The target is a catechol 2,3-dioxygenase-like lactoylglutathione lyase family enzyme from Bacteroidota.

Target sequence: MITGLYETHIYVENLQNSIAFYKNILGLEQCRYEEDRKIAFFWIGKPQEAMLGLWEKPKNEIDKRHFAFRCDKEYILNESVDFLKAHDLKPYNFLKNGSEQPMVFAWMPAVAIYFLDPDGHQLEFISILEGNARPELGVISFEEWERIKT

Starting binder sequence: GLEVSEPVEVEVNYKGKDYLYVAKKIYDEETGKTRVQPLIYYPDDDNPVNMFDFDEDEVKEIIEKGEEKLNQ

Here is the predicted structure of the unmutated complex.
């Protein structure tokens, strides 16, 4: 039976630039590099838990992808926005309403914030929240969630 | 608490393609403020929401067109 998602792979225009992004900015641990094939692999979380693969391709072969990193709730709420902005990244939310603050998917429930990698892949920090799901509320602020959660 | 209105919807043409703009109002009893939660759908397939296809400026333009239609 399936027990989880192990790996995902994305195309990037400049492999060294993306290695610097995922390794030095996001702090992922590189586990494989193959210069001849123009690939780099990274552990997500603990080694052998999950992997991200980067494959260098011409710009016109890059389709923009989306995936999310599981993070601590307190990091998302208290640190992630300043962290992203300090690295010249723009935080955004699912509604794309101009706010840079994390928002809550009330149906999961989860708190999340989005940003782009160098190629425009849509990345996300997400943490599952305690409490009963409220799918009718859609996407709300964390402050609102804290006031209504049960 | 939070109170949610029944959604209203209109078709919006954006760059030659039709989308469905869906708006619901959320009333926050603690602040007394109401806000719109907008979503954008593809009207001609089974995929209900595609916020990822648009950047913030595109979302803003579609929302503006949708709100203009709703206020007609």
């Amino acid at each position: 039976m399936i027990t989880g998602l192990y790996e995902t792979h994305i195309y990037v225009e400049n492999l060294q630039n993306s290695i610097a992004f995922y390794k030095n900015i996001l702090g992922l641990e590189q586990c494989r590099y193959e210069e001849d094939r123009k690939i780099a692999f990274f552990w997500i979380g603990k080694p052998q838990e999950a992997m991200l693969g980067l494959w260098e391709k011409p710009k016109n072969e890059i389709d923009k992808r989306h995936f999310a990193f599981r993070c601590d709730k307190e990091y998302i709420l208290n640190e992630s926005v300043d962290f992203l902005k300090a690295h010249d990244l723009k935080p955004y939310n699912f509604l794309k309403n101009g706010s840079e603050q994390p928002m809550v998917f009330a149906w999961m429930p989860a708190v999340a914030i989005y940003f782009l990698d160098p190629d425009g892949h849509q990345l996300e920090f997400i943490s599952i929240l305690e409490g009963n799901a409220r799918p009718e509320l859609g996407v709300i602020s964390f402050e609102e969630w804290e006031r209504i959660k049960t | 608490g939070l109170e949610v209105s029944e959604p209203v919807e209109v078709e919006v043409n954006y760059k030659g393609k039709d989308y469905l703009y869906v708006a619901k109002k959320i009333y926050d009893e603690e602040t007394g403020k109401t806000r719109v939660q907008p979503l954008i759908y593809y009207p001609d397939d089974d995929n209900p929401v595609n916020m990822f296809d648009f950047d913030e400026d595109e979302v803003k333009e579609i929302i503006e067109k949708g709100e203009e239609k709703l206020n007609q």

All structures and binding outcomes here are computed predictions, and none comes from a laboratory measurement.

Problem. The binder's K24, on strand 3, hydrogen-bonds to the backbone of target E136. Its E56, on helix 2, forms a salt bridge with target K90 and rests against target K96. How does a variant with K24R and E56R compare with the starting design?

Solution. Predicted binding is greatly reduced, and no reliable complex emerges. E56R puts a positive charge where an acid faced lysines, so repulsion is plausible, though K24R may contribute. The starting design remains the current lead.

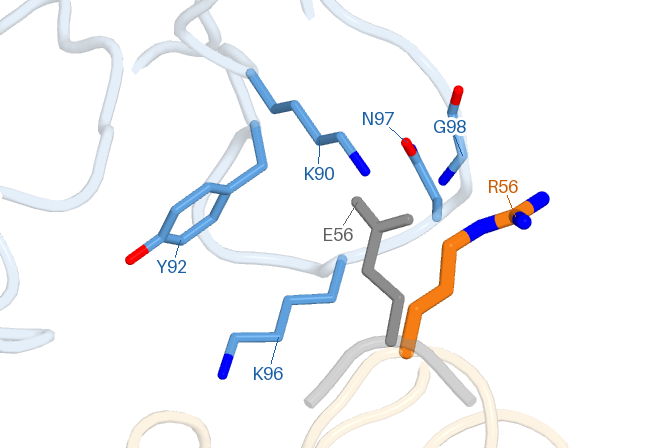
E56R is shown near target K90, Y92 and K96, with the old side chain gray, the new one orange and target residues blue. Each close-up shows one of several predicted models, with close polar atoms joined by dashes; the text counts only contacts that most of the models share.

Problem. On binder strand 3, I26 grazes target L137 and I140. On strand 4, Q37 lies against target L95, G138 and V139 and hydrogen-bonds to the backbone of L137 and V139. What follows from I26Y with Q37V?

Solution. The predicted loss is large, leaving the binder's placement uncertain. Valine cannot make glutamine's side-chain hydrogen bonds, and tyrosine may crowd its neighbors. Either could be responsible.

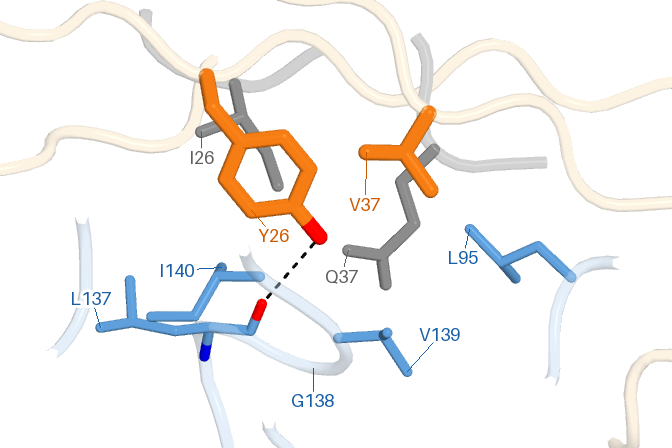
Q37V and I26Y are shown with target L95 and L137 through I140.

Problem. V59, on binder helix 2, sits against target K96. What does V59Y do?

Solution. This substitution alone is predicted to be very harmful, and the variant has no dependable pose. A small hydrophobic side chain can nestle against the carbon stem of a lysine, whereas a tyrosine ring probably needs more room than this site offers.

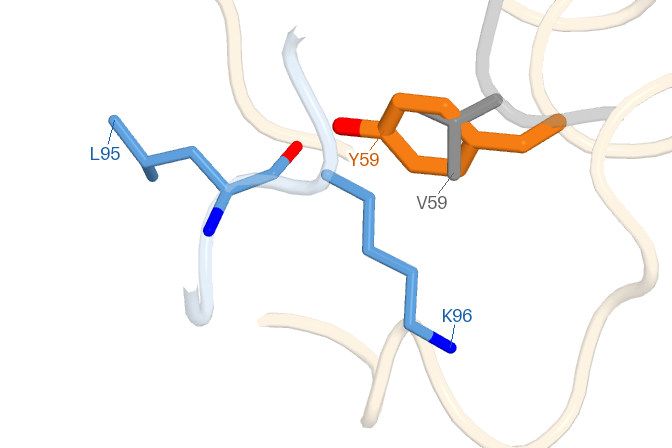
V59Y is shown near target L95 and K96, with the variant laid onto the earlier design's pose.

Problem. Binder D28, on strand 3, pairs with target R147 while lying near the like-charged E144. What happens when D28L joins K24F and E56R, which alter the contacts with target E136, K90 and K96?

Solution. The variant is expected to be a much weaker binder, with no trustworthy placement. It gives up side chains suited to hydrogen bonds and salt bridges at separate sites. E56R again accompanies a large predicted loss, but is not isolated.

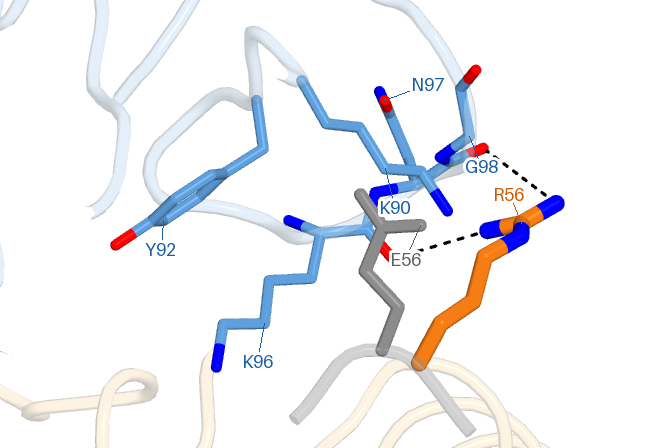
E56R is shown among target K90, Y92, K96, N97 and G98.

Problem. Binder D28 has both an attractive neighbor, target R147, and a repulsive one, target E144. What is the net effect of D28Y alone?

Solution. Predicted binding is reduced. Y28 lies against R147, but the salt bridge is gone. That charge pair appears to be worth more than the ring contact and the relief from E144 together.

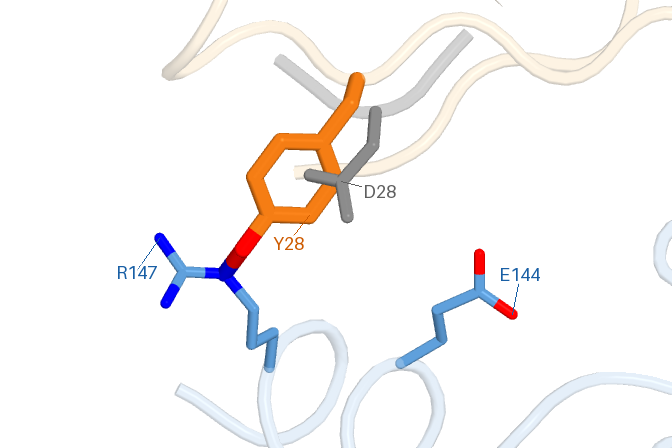
D28Y is shown beside target E144 and R147.

Problem. F52, on binder helix 1, contacts target H66, F94, Y114 and Q122, and its backbone hydrogen-bonds to Q122. In the following loop, the backbone of F54 bonds to target K96. How do F52K and F54V fare together with I26T, at the light contact with target L137 and I140?

Solution. They bring a large predicted loss, and the complex is not modelled with confidence. Lysine seems a poor substitute for a ring in such aromatic surroundings, although the other substitutions may matter as much.

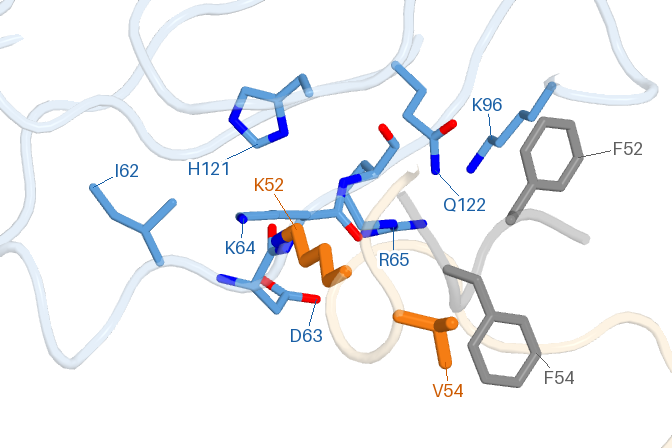
F52K and F54V are shown near target K64, R65, K96 and Q122, with the variant laid onto the earlier design's pose.

Problem. V4, on binder strand 1, touches target L137, and R35, on strand 4, forms a salt bridge with target E144. What comes of combining V4H and R35N with Q37I, at the glutamine that bonds to the target backbone?

Solution. Predicted binding is sharply reduced, with no clear docking arrangement. Asparagine lacks the charge for the salt bridge and isoleucine lacks the amide for the hydrogen bonds. Both are plausible causes, and the part played by V4H is unknown.

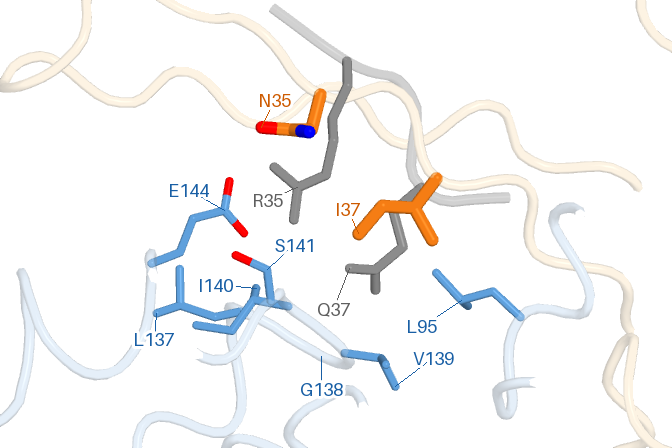
Q37I and R35N are shown near target L95, V139 and E144, with the variant laid onto the earlier design's pose.

Problem. The only steady contact from binder F54 to the target is its backbone hydrogen bond to K96. What is the effect of F54V by itself?

Solution. It is predicted to be very harmful, and no convincing pose remains. The contacts do not explain this, since valine has the same backbone groups. The ring may support the binder's own loop.

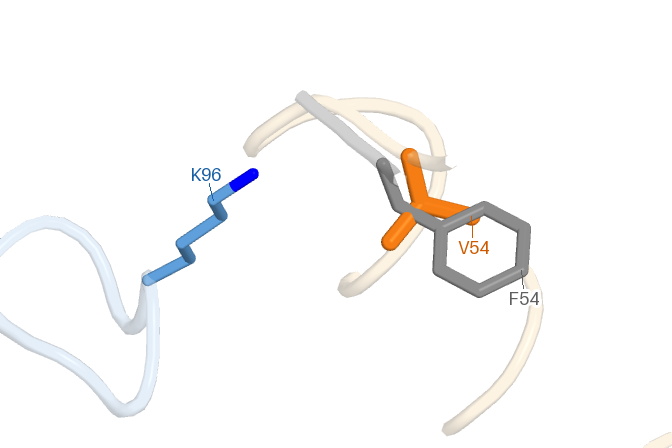
F54V is shown beside target K96.

Problem. Lysine is longer and more flexible than valine. How does F54K fare at the same backbone contact with target K96?

Solution. Again the predicted loss is large and the placement unreliable. Repulsion from K96 could add to it, but would not account for the valine result. Loss of the phenylalanine's structural support would fit both.

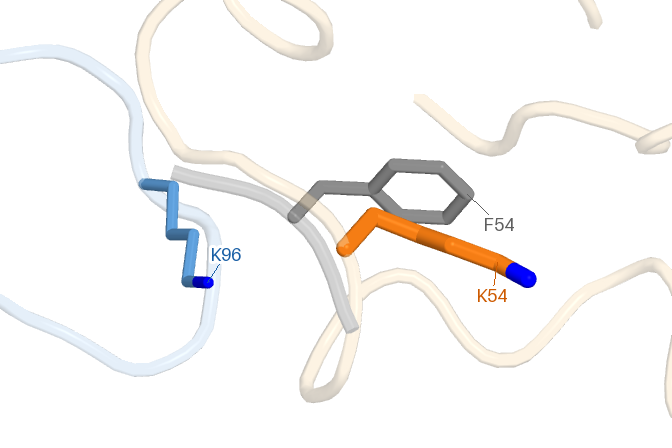
F54K is shown beside target K96.

Problem. Binder K24 bonds to target E136, F52 sits among target H66, F94, Y114 and Q122, and E56 pairs with target K90. What do K24G, F52W and E56L do together?

Solution. The variant is expected to bind far more weakly, and its position on the target is unresolved. Tryptophan stays aromatic but may be too big. With the hydrogen-bonding lysine and the acid also removed, this is no clean test of ring size.

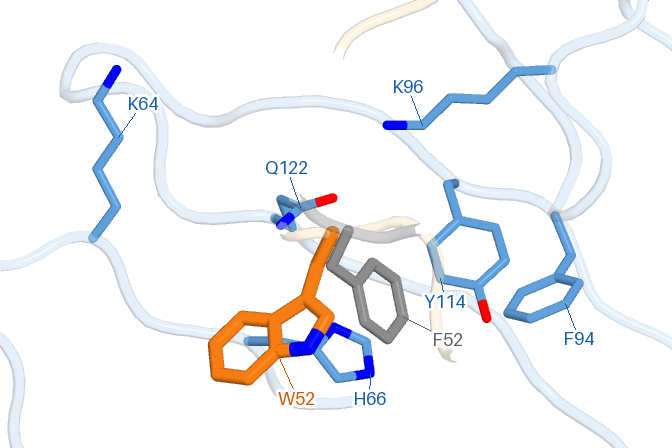
F52W is shown among target K64, H66, F94, K96, Y114 and Q122.

Problem. Binder Q37 both fits against the target's loops and hydrogen-bonds to the backbone of L137 and V139. What does Q37F alone do?

Solution. Predicted binding is reduced. F37 still touches target L95, G138 and V139, but the hydrogen bonds disappear. This suggests that filling the space is not enough, in keeping with the earlier variants carrying valine or isoleucine here.

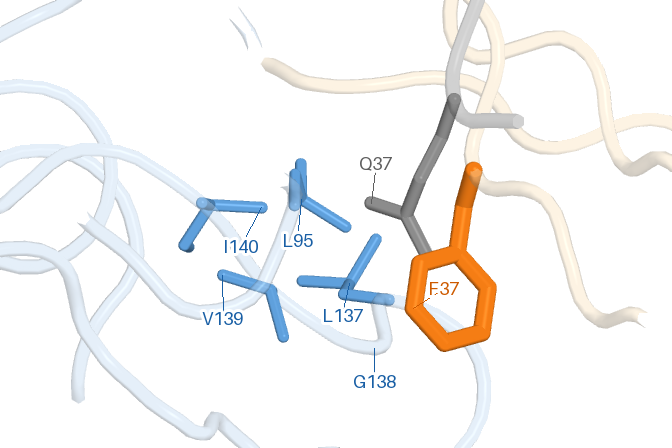
Q37F is shown with target L95 and L137 through I140.

Problem. E30, in a binder loop, forms a salt bridge with target R147. On helix 1, V49 touches target F94, as does F52 in its aromatic site. What results from E30D, V49E and F52I?

Solution. The combination is predicted to be severely harmful and yields no credible complex. A charge beside F94 and the removal of a ring could each disturb that hydrophobic patch, while E30D at least preserves its charge.

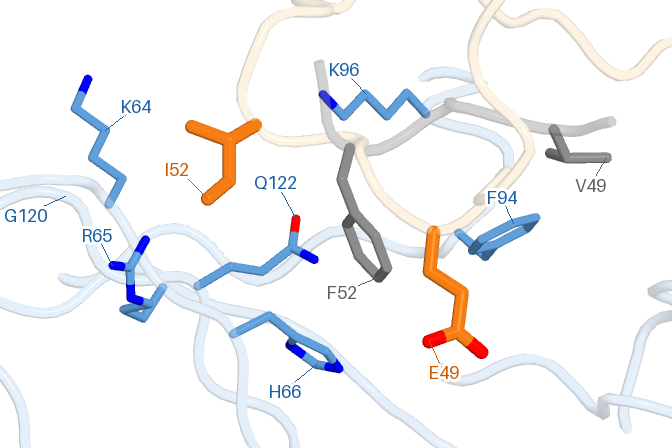
F52I and V49E are shown near target H66, F94, K96 and Q122.

Problem. Binder V4 touches target L137, while the loop residue D46 has no lasting target contact. How does V4A with D46N compare?

Solution. Predicted binding is improved, and this variant becomes the current lead. A4 now touches target E136, and N46 still makes no steady contact. Elsewhere, the backbone of binder L2 bonds to target R134, I26 settles against target L137, and L39 meets target F94. The smaller alanine may let the sheet sit closer, but removing the charge at position 46 could also help.

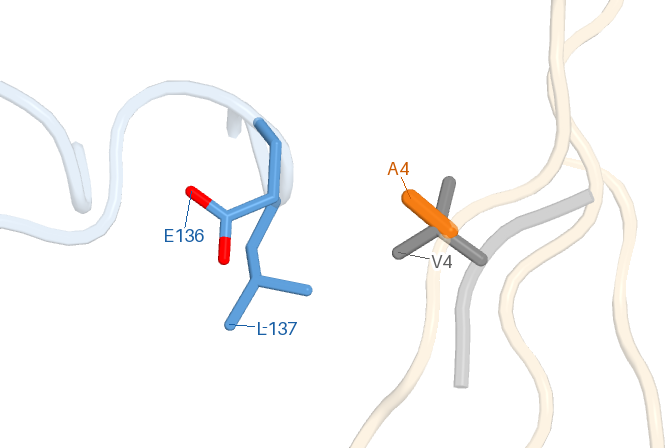
V4A is shown beside target E136 and L137.

Problem. In the current lead, L39 on strand 4 touches target F94. Neither N50 on helix 1 nor I63 on helix 2 has a steady target contact. What do L39F, N50A and I63V do?

Solution. They give a predicted gain, and all are carried into the new current lead. F39 reaches target L95 as well as F94, while A50 and V63 still lack steady contacts. Broader coverage of the hydrophobic patch is a reasonable explanation, though effects within the binder cannot be excluded.

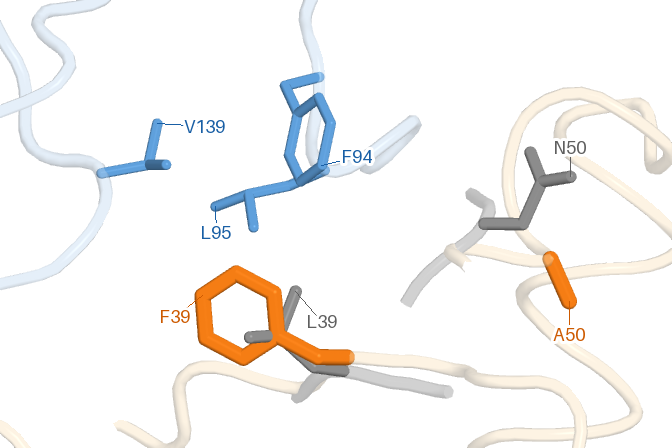
L39F and N50A are shown with target F94, L95 and V139.

Problem. Binder E30 now lies along target R147 as well as forming a salt bridge with it. What happens with E30D alone?

Solution. Predicted binding is essentially unchanged, and the current lead keeps E30. The shorter D30 loses the packing but retains the salt bridge, suggesting that charge matters more than length here.

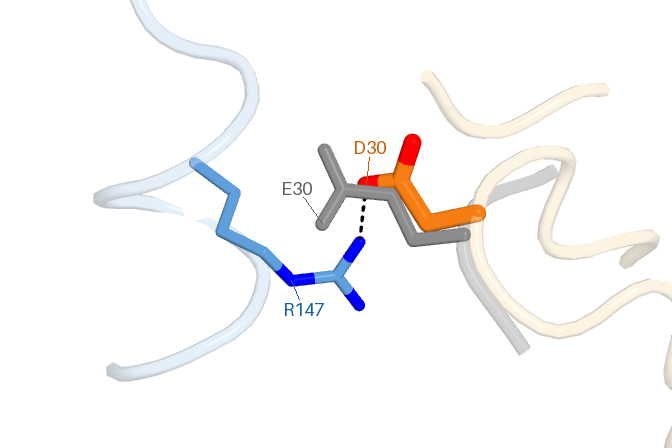
E30D is shown beside target R147.

Problem. L2, on binder strand 1, touches target L137, I140, E144 and I148, and its backbone bonds to R134. Binder F52 still occupies its aromatic site. How do L2V and F52I fare?

Solution. The variant is expected to be a weaker binder and is set aside. V2 loses target I140 and the bond to R134, and binder A4 leaves target E136. I52 keeps its backbone bond to target Q122 but none of the ring's packing. Both smaller side chains probably underfill their sites, in unknown shares.

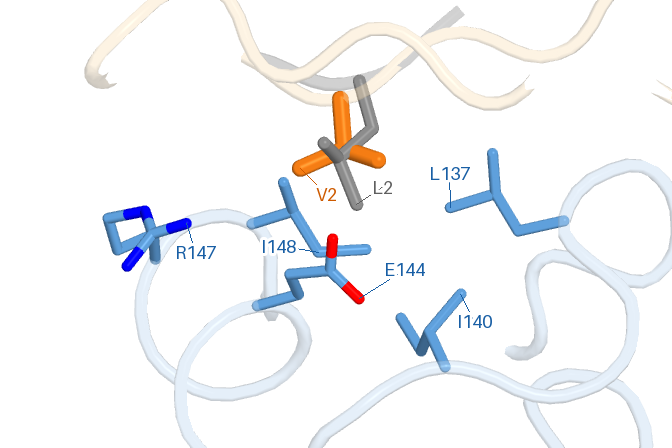
L2V is shown among target L137, I140, E144, R147 and I148.

Problem. Binder E30 pairs with target R147, F54 bonds to target K96, and E56 contacts target K90 and K96. What is the outcome of E30M, F54R and E56D?

Solution. Predicted binding is greatly reduced, so the current lead stands. M30 touches R147 without a salt bridge, R54 only brushes K96, and D56 has no steady contact. Binder M51 also loses target L95. Aspartate may be too short here, or replacing F54 may displace the whole segment, consistent with the other changes at that position.

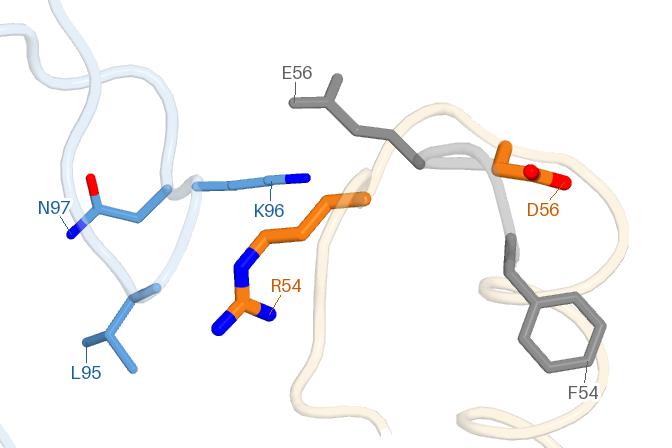
E56D and F54R are shown near target L95, K96 and N97, with the old binder laid onto the new pose.

Problem. N47, in the binder loop before helix 1, makes no steady contact with the target. What does N47S do?

Solution. It is predicted to be helpful, and the variant becomes the current lead. S47 makes no steady contact either, but its neighbor P48 now rests against target F94. The benefit is probably indirect, through a change in the loop's shape.

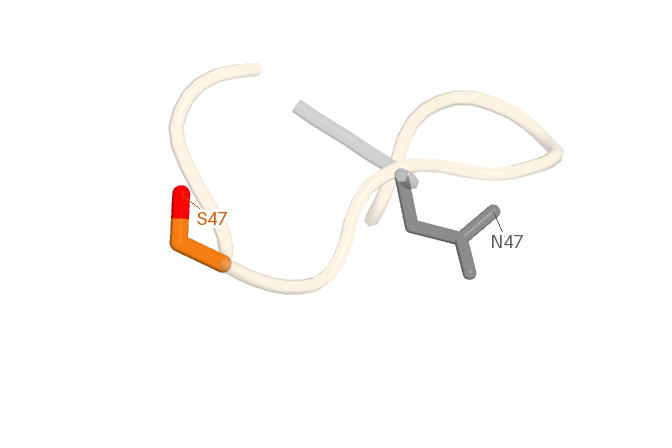
N47S is shown with the old binder laid onto the new pose and no target residue close enough to draw.

The best design overall carries V4A, L39F, D46N, N47S, N50A and I63V. Its interface is modelled with confidence, and it is expected to be a much stronger binder than the starting design.

Final binder sequence: GLEASEPVEVEVNYKGKDYLYVAKKIYDEETGKTRVQPFIYYPDDNSPVAMFDFDEDEVKEIVEKGEEKLNQ

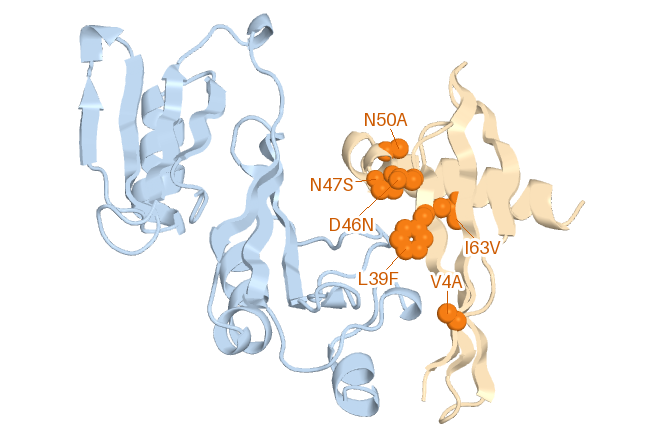
The whole final complex is shown with the target pale blue, the binder pale orange and side chains that differ from the start as orange spheres.

Against this target, the predictions favor hydrophobic coverage of F94 and L95, supplied by binder F39 and M51, with P48 also meeting F94. They favor phenylalanine at binder position 52, among target H66, F94, Y114 and Q122. Around target L137, the preferred arrangement has leucine at binder position 2, isoleucine at 26 and a small residue at 4, though the alanine is never tested alone.

The favored polar contacts are specific. Binder Q37 bonds to the backbone of target L137 and V139, and binder K24 to that of E136. Acids at binder positions 28 and 30 face target R147, with either aspartate or glutamate serving at 30. Binder R35 pairs with target E144, and binder E56 with target K90. Target K96 receives backbone bonds from binder M51 and F54 and sits against the compact V59.

The clearest things to avoid, by these predictions, are aromatic replacements for binder D28, Q37 or V59, and exchanging F54 for valine or lysine. Changes to K24, R35, F52 and E56 also look risky, but that evidence comes only from combined substitutions. The predicted gains preserve the polar contacts while adding close packing, sometimes through a residue that has no steady contact with the target itself.